Biochemist: The target is a carbonic anhydrase from the Patescibacteria group, possibly one domain of it: MSHHCRALVLHCIDFRLGKSIKNFLQEQELLGDADLVSLAGAAKNFVDPLAEPLVMRQIEISKKLHGIREVYLINHTDCGAYGGRDKFASTTAEHNVLAGDLRTAAEMITAKFSDLSVKCWIAHIEGGGHVRYEQVSE

The starting minibinder is: NSIDRFPSPAAARRYILVFLRAVQRRPEYVNAIFPMERAKRLAKELVAAIERGDRAAQERLLKELLEILQKAEQTEYVVAGIRKVRLGLQ

The predicted pose of the binder on its target:
């Protein structure tokens, strides 16, 4: 193989993530070392029957062609694919749904690809262009 | 598609279980693939059969679910998983 990268990173299309995605990749030492996938709803796509084959195939391709060892799943708060923040009774209720989909997706990925490690994150849209990244434990 | 997309029948069973539980919680996803309640019931029964170790029930329920899902190309990894589990039961 003539080219490799360490990880695949899946995040939402939401424009408010902007530069913070680049800063996150730099902090994880992934700049120039990750396949980037931007899909509305990010990890929710793994539990969508119409999208599930496509997101799983992307991981398979990146593993086969680029030798990835890690998958980063990044959901974000106030995500339109989840109906926005106002659809939730509280920030805790929102967090539970976002983290739940991250954990479900991680279980699906590791069941199929037992040699991949999955790292789950929530990007908190905080206003003023600020985005805070929180790692979610399995 | 790939015949052996899962490392083991146990891995495929876990994938199907987690996926179907998540789909069943969301009416918009259930309605996109399963316009009827039968697939939802079969998935619940399959979860129960796996949890109690009932291999005969697993084989019957996987066969019925596979027949429904083979019409939905959008679930090719789930279909491959069902086939893998069934081979491991034989």

All structures and binding effects here are computed, not measured.

The first step is p.Met36Asp, at a binder loop position with no stable target contact. Would this variant be preferred over the starting design, our initial reference?

Structural biologist: Yes, it is predicted to bind better and becomes the reference. Asp36 makes no stable contact either, and binder Arg14 loses its salt bridge to target Glu107, so the contacts don't explain the gain.

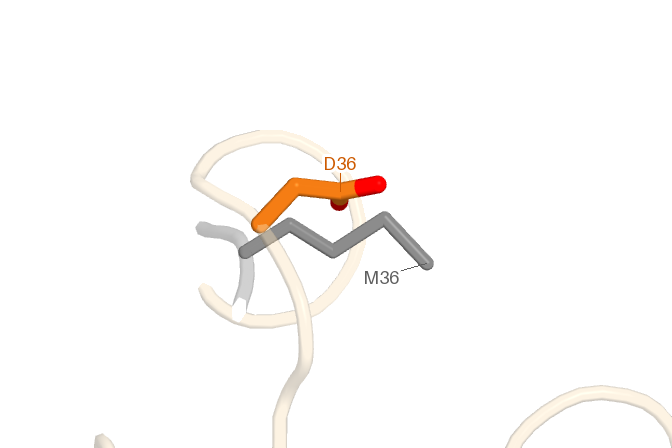
The p.Met36Asp site, with no target residue near enough to draw; close-ups show old side chains gray, new ones orange and target residues blue. These views use one predicted model apiece and draw its polar contacts as dashes; only those that persist from model to model count as bonds in the text.

Biochemist: In p.Asp4Ile + p.Ala22Ile, the binder's loop residue Asp4 grazes target Lys112, and Ala22 in helix 1 rests on target Val47. Does the pair favour or disfavour binding?

Structural biologist: It strongly disfavours predicted binding, and no reliable pose emerges. A branched isoleucine may not fit where alanine sits, but the replacement at position 4 could also be responsible.

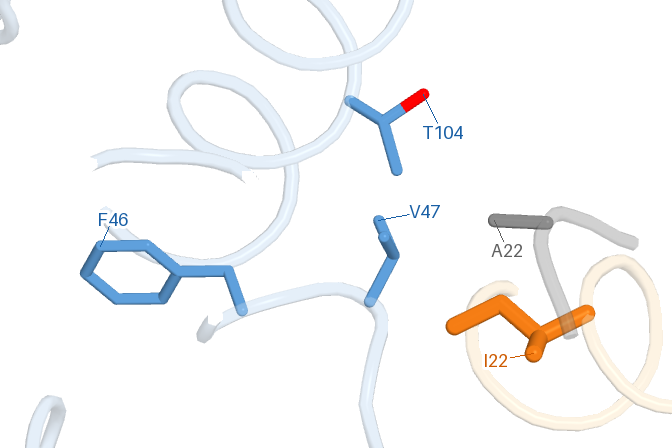
The p.Ala22Ile site with target Phe46, Val47 and Thr104.

Biochemist: Next is p.Tyr15Leu + p.Gln74Ser. Binder Tyr15, in helix 1, hydrogen-bonds to target Glu52 and packs against Met56, Met108, Ala111 and Lys112. Binder Gln74, in a loop, touches target Leu50. How does the variant stack up?

Structural biologist: Far behind the reference in the prediction, with no dependable placement. Leucine lacks both the hydroxyl and the broad ring of tyrosine, which is a plausible cause, though the shortening at position 74 comes with it.

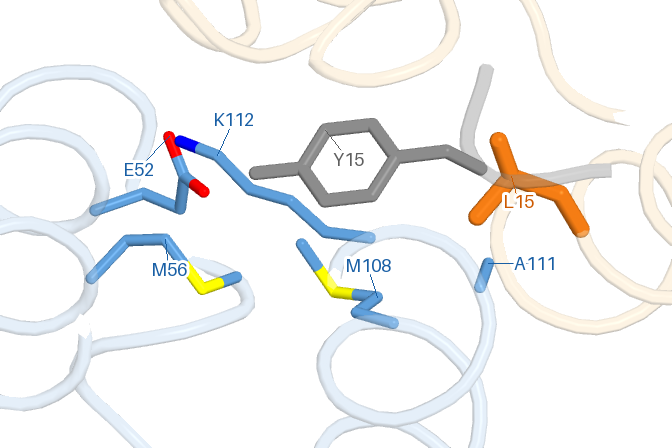
The p.Tyr15Leu site with target Glu52, Met56, Met108, Ala111 and Lys112.

Biochemist: Binder Ala11, in helix 1, just brushes target Ala111, while Glu28 in helix 2 has no lasting contact. Would p.Ala11Arg + p.Glu28Leu be preferred?

Structural biologist: No, the reference is predicted to bind much better, and the variant's pose is uncertain. Arginine may be too long for that spot, or unwelcome near target Lys112, but its effect can't be separated from that of Leu28.

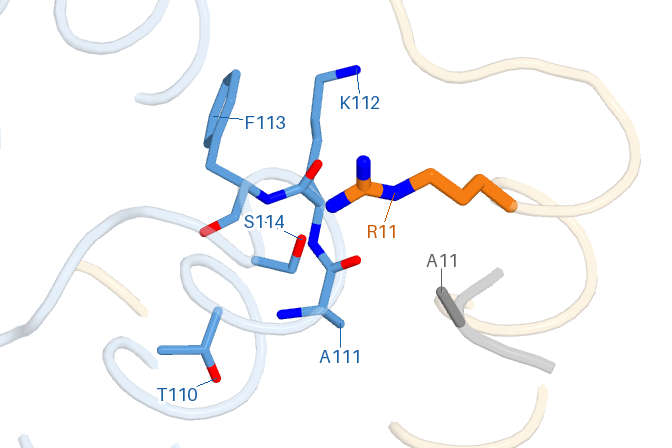
The p.Ala11Arg site with target Thr110, Ala111, Lys112, Phe113 and Ser114.

Biochemist: Binder Tyr29, in helix 2, lies against target Lys44, Val47, Asp48 and Pro49. Comment on what p.Tyr29Lys does to binding.

Structural biologist: It heavily disfavours binding in the model. Lys29 touches target Asp48 and forms a salt bridge with it, but gives up the rest of the patch. An exposed ion pair probably can't repay the loss of a ring covering valine and proline.

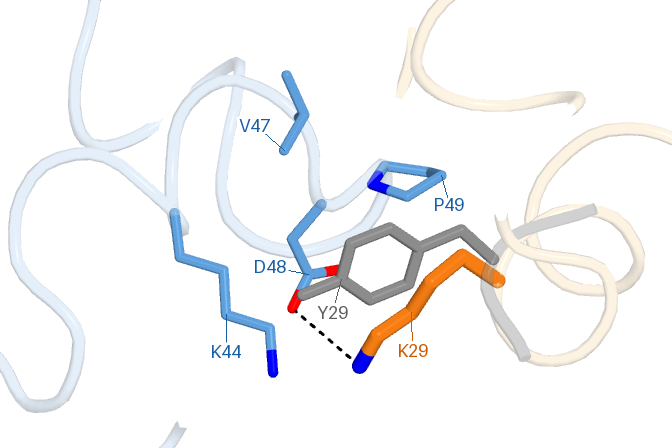
The p.Tyr29Lys site with target Lys44, Val47, Asp48 and Pro49.

Biochemist: In the binder's opening loop, Ile3 skims target Lys64, and Ala10 in helix 1 has no regular contact. Where does p.Ile3Val + p.Ala10Asp stand against the reference?

Structural biologist: Ahead of it in predicted binding, so both replacements are carried forward. Val3 packs against target Arg57 and makes a backbone hydrogen bond to Lys112, while Asp10 stays clear of the target. The smaller valine may let the loop settle, and aspartate near the start of a helix can stabilise it, so neither gets sole credit.

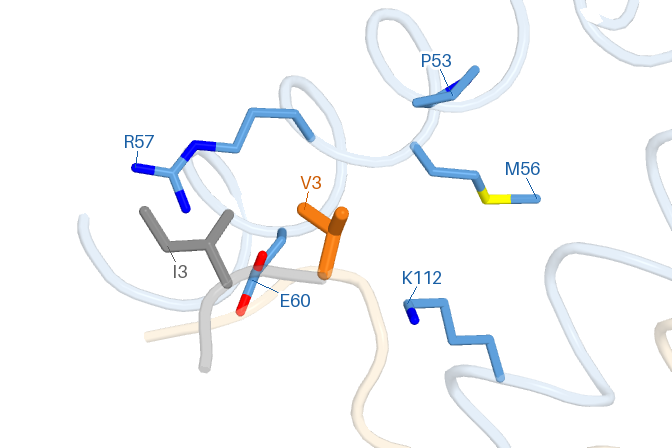
The p.Ile3Val site with target Pro53, Met56, Arg57, Glu60 and Lys112.

Biochemist: Binder Glu76, in helix 5, leans on target Leu50. Would p.Glu76Phe be preferred over this new reference?

Structural biologist: No, modelled binding is far weaker. Phenylalanine might seem a natural partner for leucine, yet Phe76 keeps no stable target contact. Glutamate's flexible reach may suit the position, although this one lost contact hardly explains so large a drop.

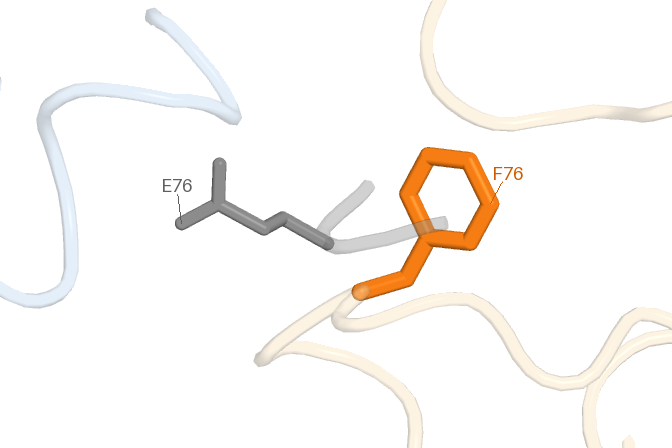
The p.Glu76Phe site, with no target residue near enough to draw.

Biochemist: Both replacements in p.Arg14Tyr + p.Val18Arg fall in binder helix 1. Arg14 now only grazes target Ala111, and Val18 packs against target Thr104, Glu107 and Met108. Is binding favoured or disfavoured?

Structural biologist: Strongly disfavoured, the prediction says, with no convincing pose. Arg18 could in principle pair with target Glu107, but a long, charged side chain probably fits poorly where compact valine meets the target helix. Tyr14 may contribute too.

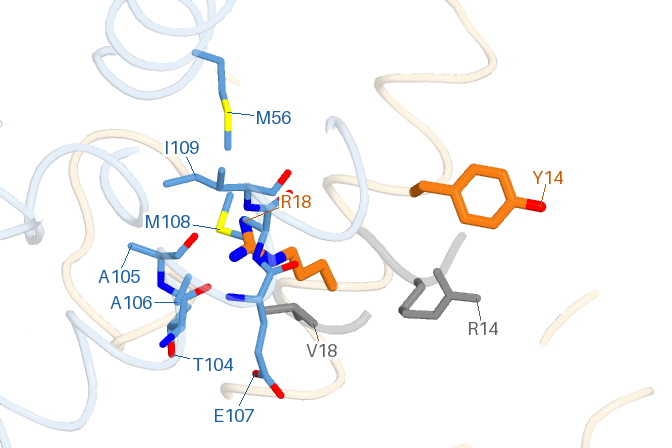
The p.Arg14Tyr + p.Val18Arg sites with target Met56, Thr104, Glu107, Met108 and neighbouring residues.

Biochemist: Neither Val79 nor Leu87, in binder helix 5, holds a contact with the target. How does p.Val79Lys + p.Leu87Arg compare?

Structural biologist: Roughly level in predicted binding, so the reference stays. Lys79 remains out of contact, and Arg87 gains a salt bridge to target Glu52. That glutamate already pairs with binder Lys84, so another positive partner may add little.

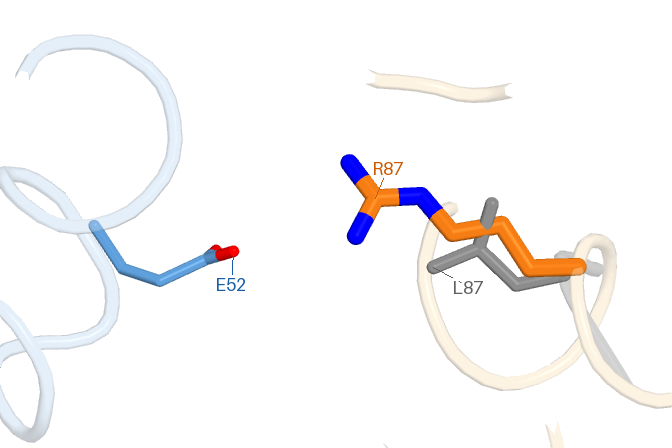
The p.Leu87Arg site with target Glu52.

Biochemist: Then comes p.Ala72Ser + p.Lys84Gln. Binder Ala72 is in a loop with no stable contact, and Lys84 in helix 5 makes that salt bridge to target Glu52. Would this variant be preferred?

Structural biologist: No; neither is predicted to bind better, and the reference is kept. Ser72 and Gln84 both stay off the target. Binder Asp4 takes over Val3's backbone hydrogen bond to target Lys112 and forms a salt bridge with Lys64, while approaching the like-charged Glu60. The Lys84 bridge looks dispensable, unless this rearrangement compensates for it.

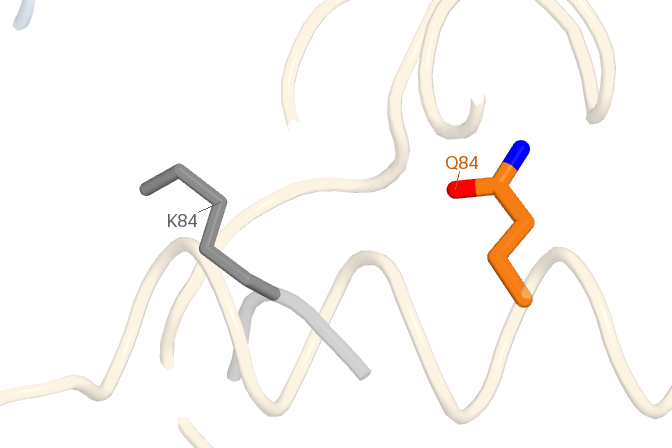
The p.Lys84Gln site, with no target residue near enough to draw.

Biochemist: Ala11 and Arg14, in binder helix 1, each touch target Ala111 only lightly. Comment on p.Ala11Lys + p.Arg14Asn.

Structural biologist: It disfavours predicted binding by a wide margin and leaves the pose unresolved. As with arginine earlier, a long positive residue at position 11 may crowd the target. But both positions have now fared badly in different pairings, and neither is tested alone.

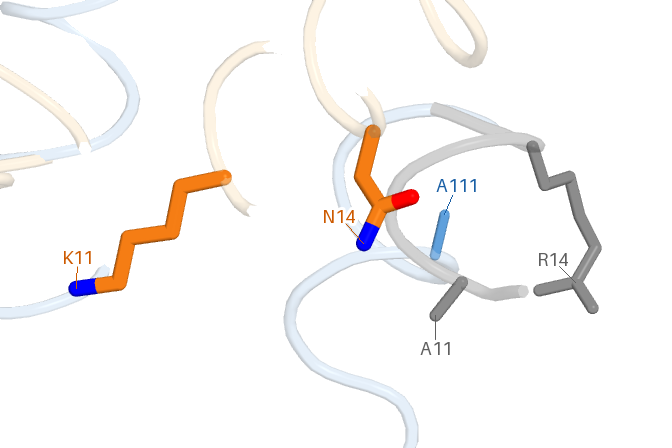
The p.Ala11Lys + p.Arg14Asn sites with target Ala111.

Biochemist: Binder Ser2, in the opening loop, brushes target Glu60, and Ile33 in helix 2 sits on target Pro49. How does p.Ser2Asp + p.Ile33Trp stack up?

Structural biologist: Far behind, as computed. Asp2 has no stable contact, while Trp33 spreads over target Val47, Asp48, Pro49 and Glu52 and hydrogen-bonds to the Val47 backbone. Elsewhere, binder Ala22 shifts from target Val47 to Thr104, which binder Arg25 now hydrogen-bonds. Binder Val3 and Pro7 let go of target Lys112, and binder Arg5 nears the like-charged target Arg57. The bulky ring may gain its contacts by displacing the rest of the binder, though Asp2 could also disturb the loop.

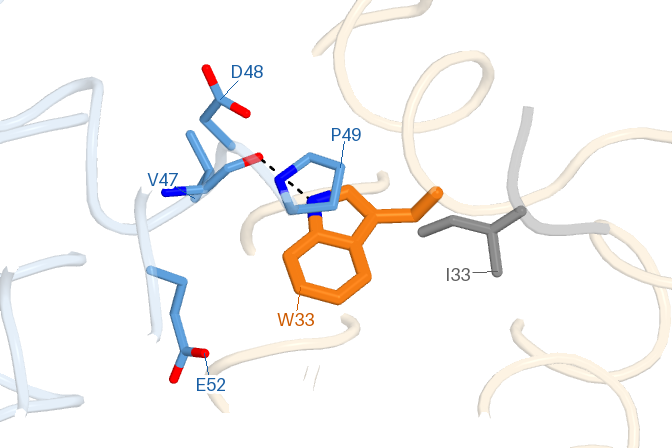
The p.Ile33Trp site with target Val47, Asp48, Pro49 and Glu52.

Biochemist: Arg26, in the binder loop after helix 1, forms a salt bridge with target Asp101. Would p.Arg26Lys be preferred?

Structural biologist: No, the reference is expected to bind far better. Lys26 loses the bridge and sits near the like-charged target Lys44. Binder Val23 gains packing on target Pro49 and binder Arg5 on Lys112, but Arg5 also nears target Arg57, and Val3 loses its backbone hydrogen bond. Charge alone seems insufficient: reaching Asp101 probably takes arginine's length and forked guanidinium group.

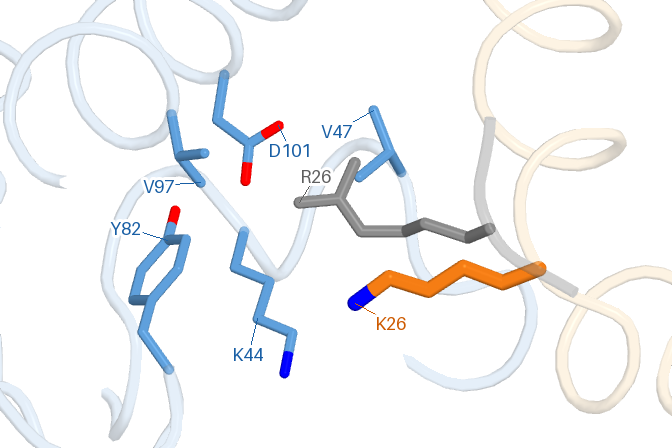
The p.Arg26Lys site with target Lys44, Val47, Tyr82, Val97 and Asp101.

Biochemist: Binder Val23, in helix 1, makes glancing contact with target Val47 and Pro49, and binder Glu76 rests on target Leu50. Does p.Val23Tyr + p.Glu76Asp favour binding?

Structural biologist: It sharply disfavours binding in the model, which finds no credible pose. Tyrosine may crowd the target loop, and aspartate may be too short to reach Leu50. Either could account for the result.

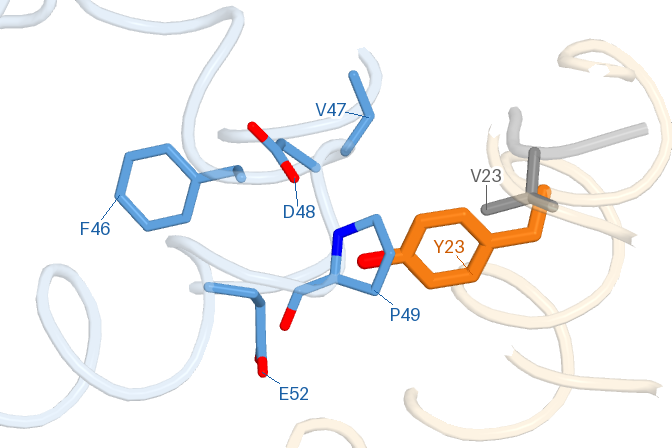
The p.Val23Tyr site with target Phe46, Val47, Asp48, Pro49 and Glu52.

Biochemist: Take p.Ala22Tyr alone, where the binder's alanine in helix 1 meets target Val47. How does it compare with the reference?

Structural biologist: Far behind in predicted binding, and without a trustworthy pose. This time the loss belongs to position 22. The helix probably lies too close to the target for a ring, which also fits the earlier isoleucine result.

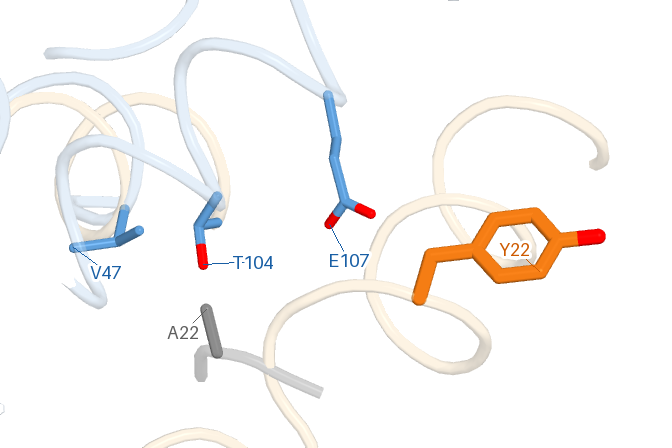
The p.Ala22Tyr site with target Val47, Thr104 and Glu107.

Biochemist: The binder's loop residue Pro7 packs against target Lys112, and Arg26 pairs with target Asp101. Would p.Pro7Trp + p.Arg26Asp be preferred?

Structural biologist: No, predicted binding is much poorer, and the binder can't be placed reliably. Asp26 would bring a negative charge toward target Asp101. Since even lysine does badly there, that may be enough, leaving the effect of Trp7 unknown.

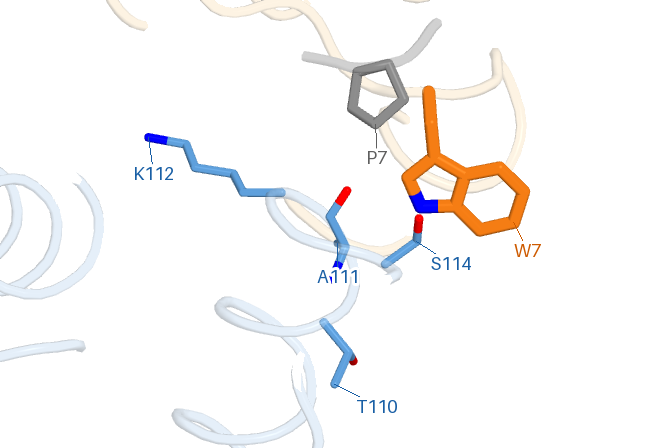
The p.Pro7Trp site with target Thr110, Ala111, Lys112 and Ser114.

Biochemist: Comment on p.Ala22Pro, again at the binder alanine that rests on target Val47.

Structural biologist: It greatly disfavours computed binding, with no well-defined pose. Proline is compact, but it lacks the backbone amide hydrogen and may distort helix 1. Together with isoleucine and tyrosine, it suggests a need for something both small and comfortable in a helix.

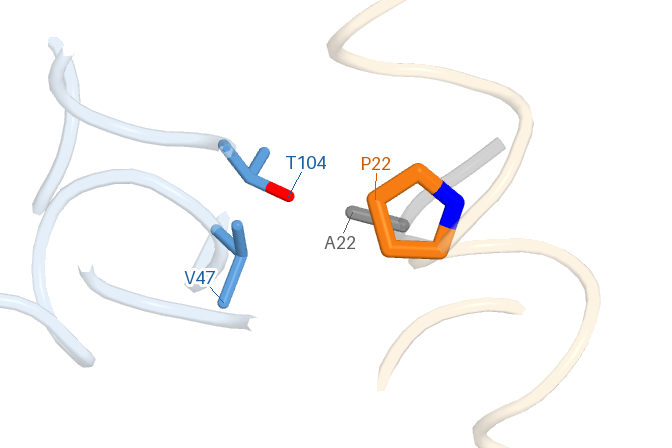
The p.Ala22Pro site with target Val47 and Thr104.

Biochemist: Binder Pro7 touches target Lys112, and binder Arg83, in helix 5, lies against target Pro53. How does p.Pro7Asn + p.Arg83Ala stack up?

Structural biologist: Far behind in the prediction, with its pose in doubt. Losing proline may loosen the opening loop, as it might with tryptophan, and alanine probably can't reach target Pro53. The two effects can't be told apart.

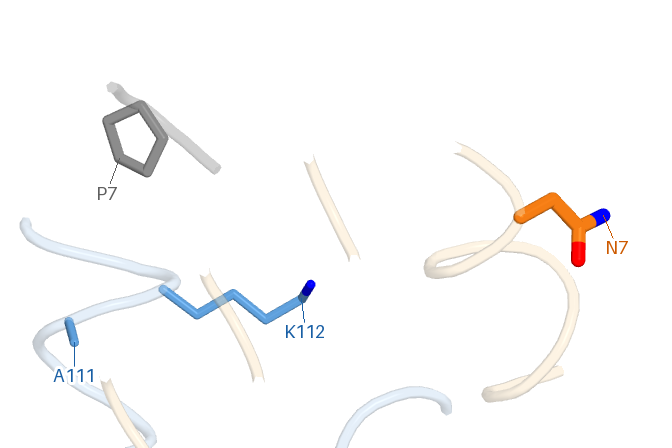
The p.Pro7Asn site with target Ala111 and Lys112.

Biochemist: Which design comes out best overall?

Structural biologist: The one carrying p.Ile3Val + p.Ala10Asp + p.Met36Asp. It is predicted to bind far better than the start, with a confidently modelled interface, although Val3 is the only new residue touching the target. Its sequence is: NSVDRFPSPDAARRYILVFLRAVQRRPEYVNAIFPDERAKRLAKELVAAIERGDRAAQERLLKELLEILQKAEQTEYVVAGIRKVRLGLQ

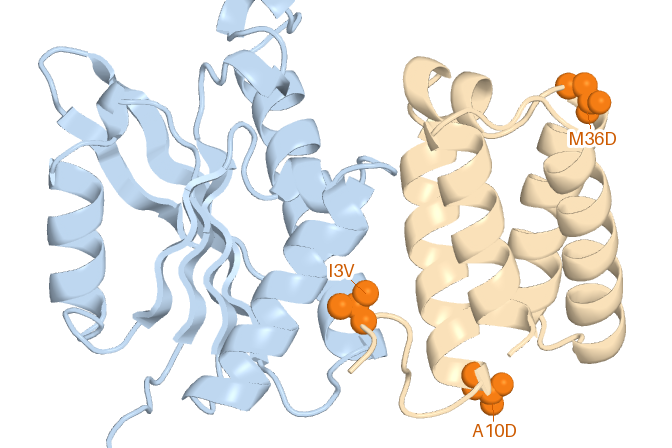
The final complex, with the target pale blue, the binder pale orange and side chains that differ from the start as orange spheres.

Biochemist: What does this target want from a binder?

Structural biologist: The predictions favour a close, largely nonpolar fit along binder helix 1. Tyr15 offers a ring to target Met56, Met108, Ala111 and Lys112, and a hydroxyl to Glu52. Compact Val18 meets target Thr104, Glu107 and Met108. Phe19, never varied, covers target Val47, Pro49, Glu52 and Met108.

The clearest preferences come from single replacements: alanine at binder position 22 against target Val47, arginine at 26 for Asp101, tyrosine at 29 over Val47, Asp48 and Pro49, and glutamate rather than phenylalanine at 76 beside Leu50. Around these, binder Ile33, Tyr77 and Ala80 enclose target Pro49, binder Arg83 covers target Pro53, and the opening loop holds target Lys112 through Val3, Arg5, Phe6 and Pro7.

The predictions argue against bulk or proline at binder position 22 and, less certainly because those replacements come in pairs, against larger residues at 11, 18, 23 and 33 or losing Pro7. Salt bridges to target Glu52 seem optional, and one to Asp48 is a poor trade for aromatic packing. They favour preserving the close fit and the arginine that reaches Asp101 over simply adding contacts.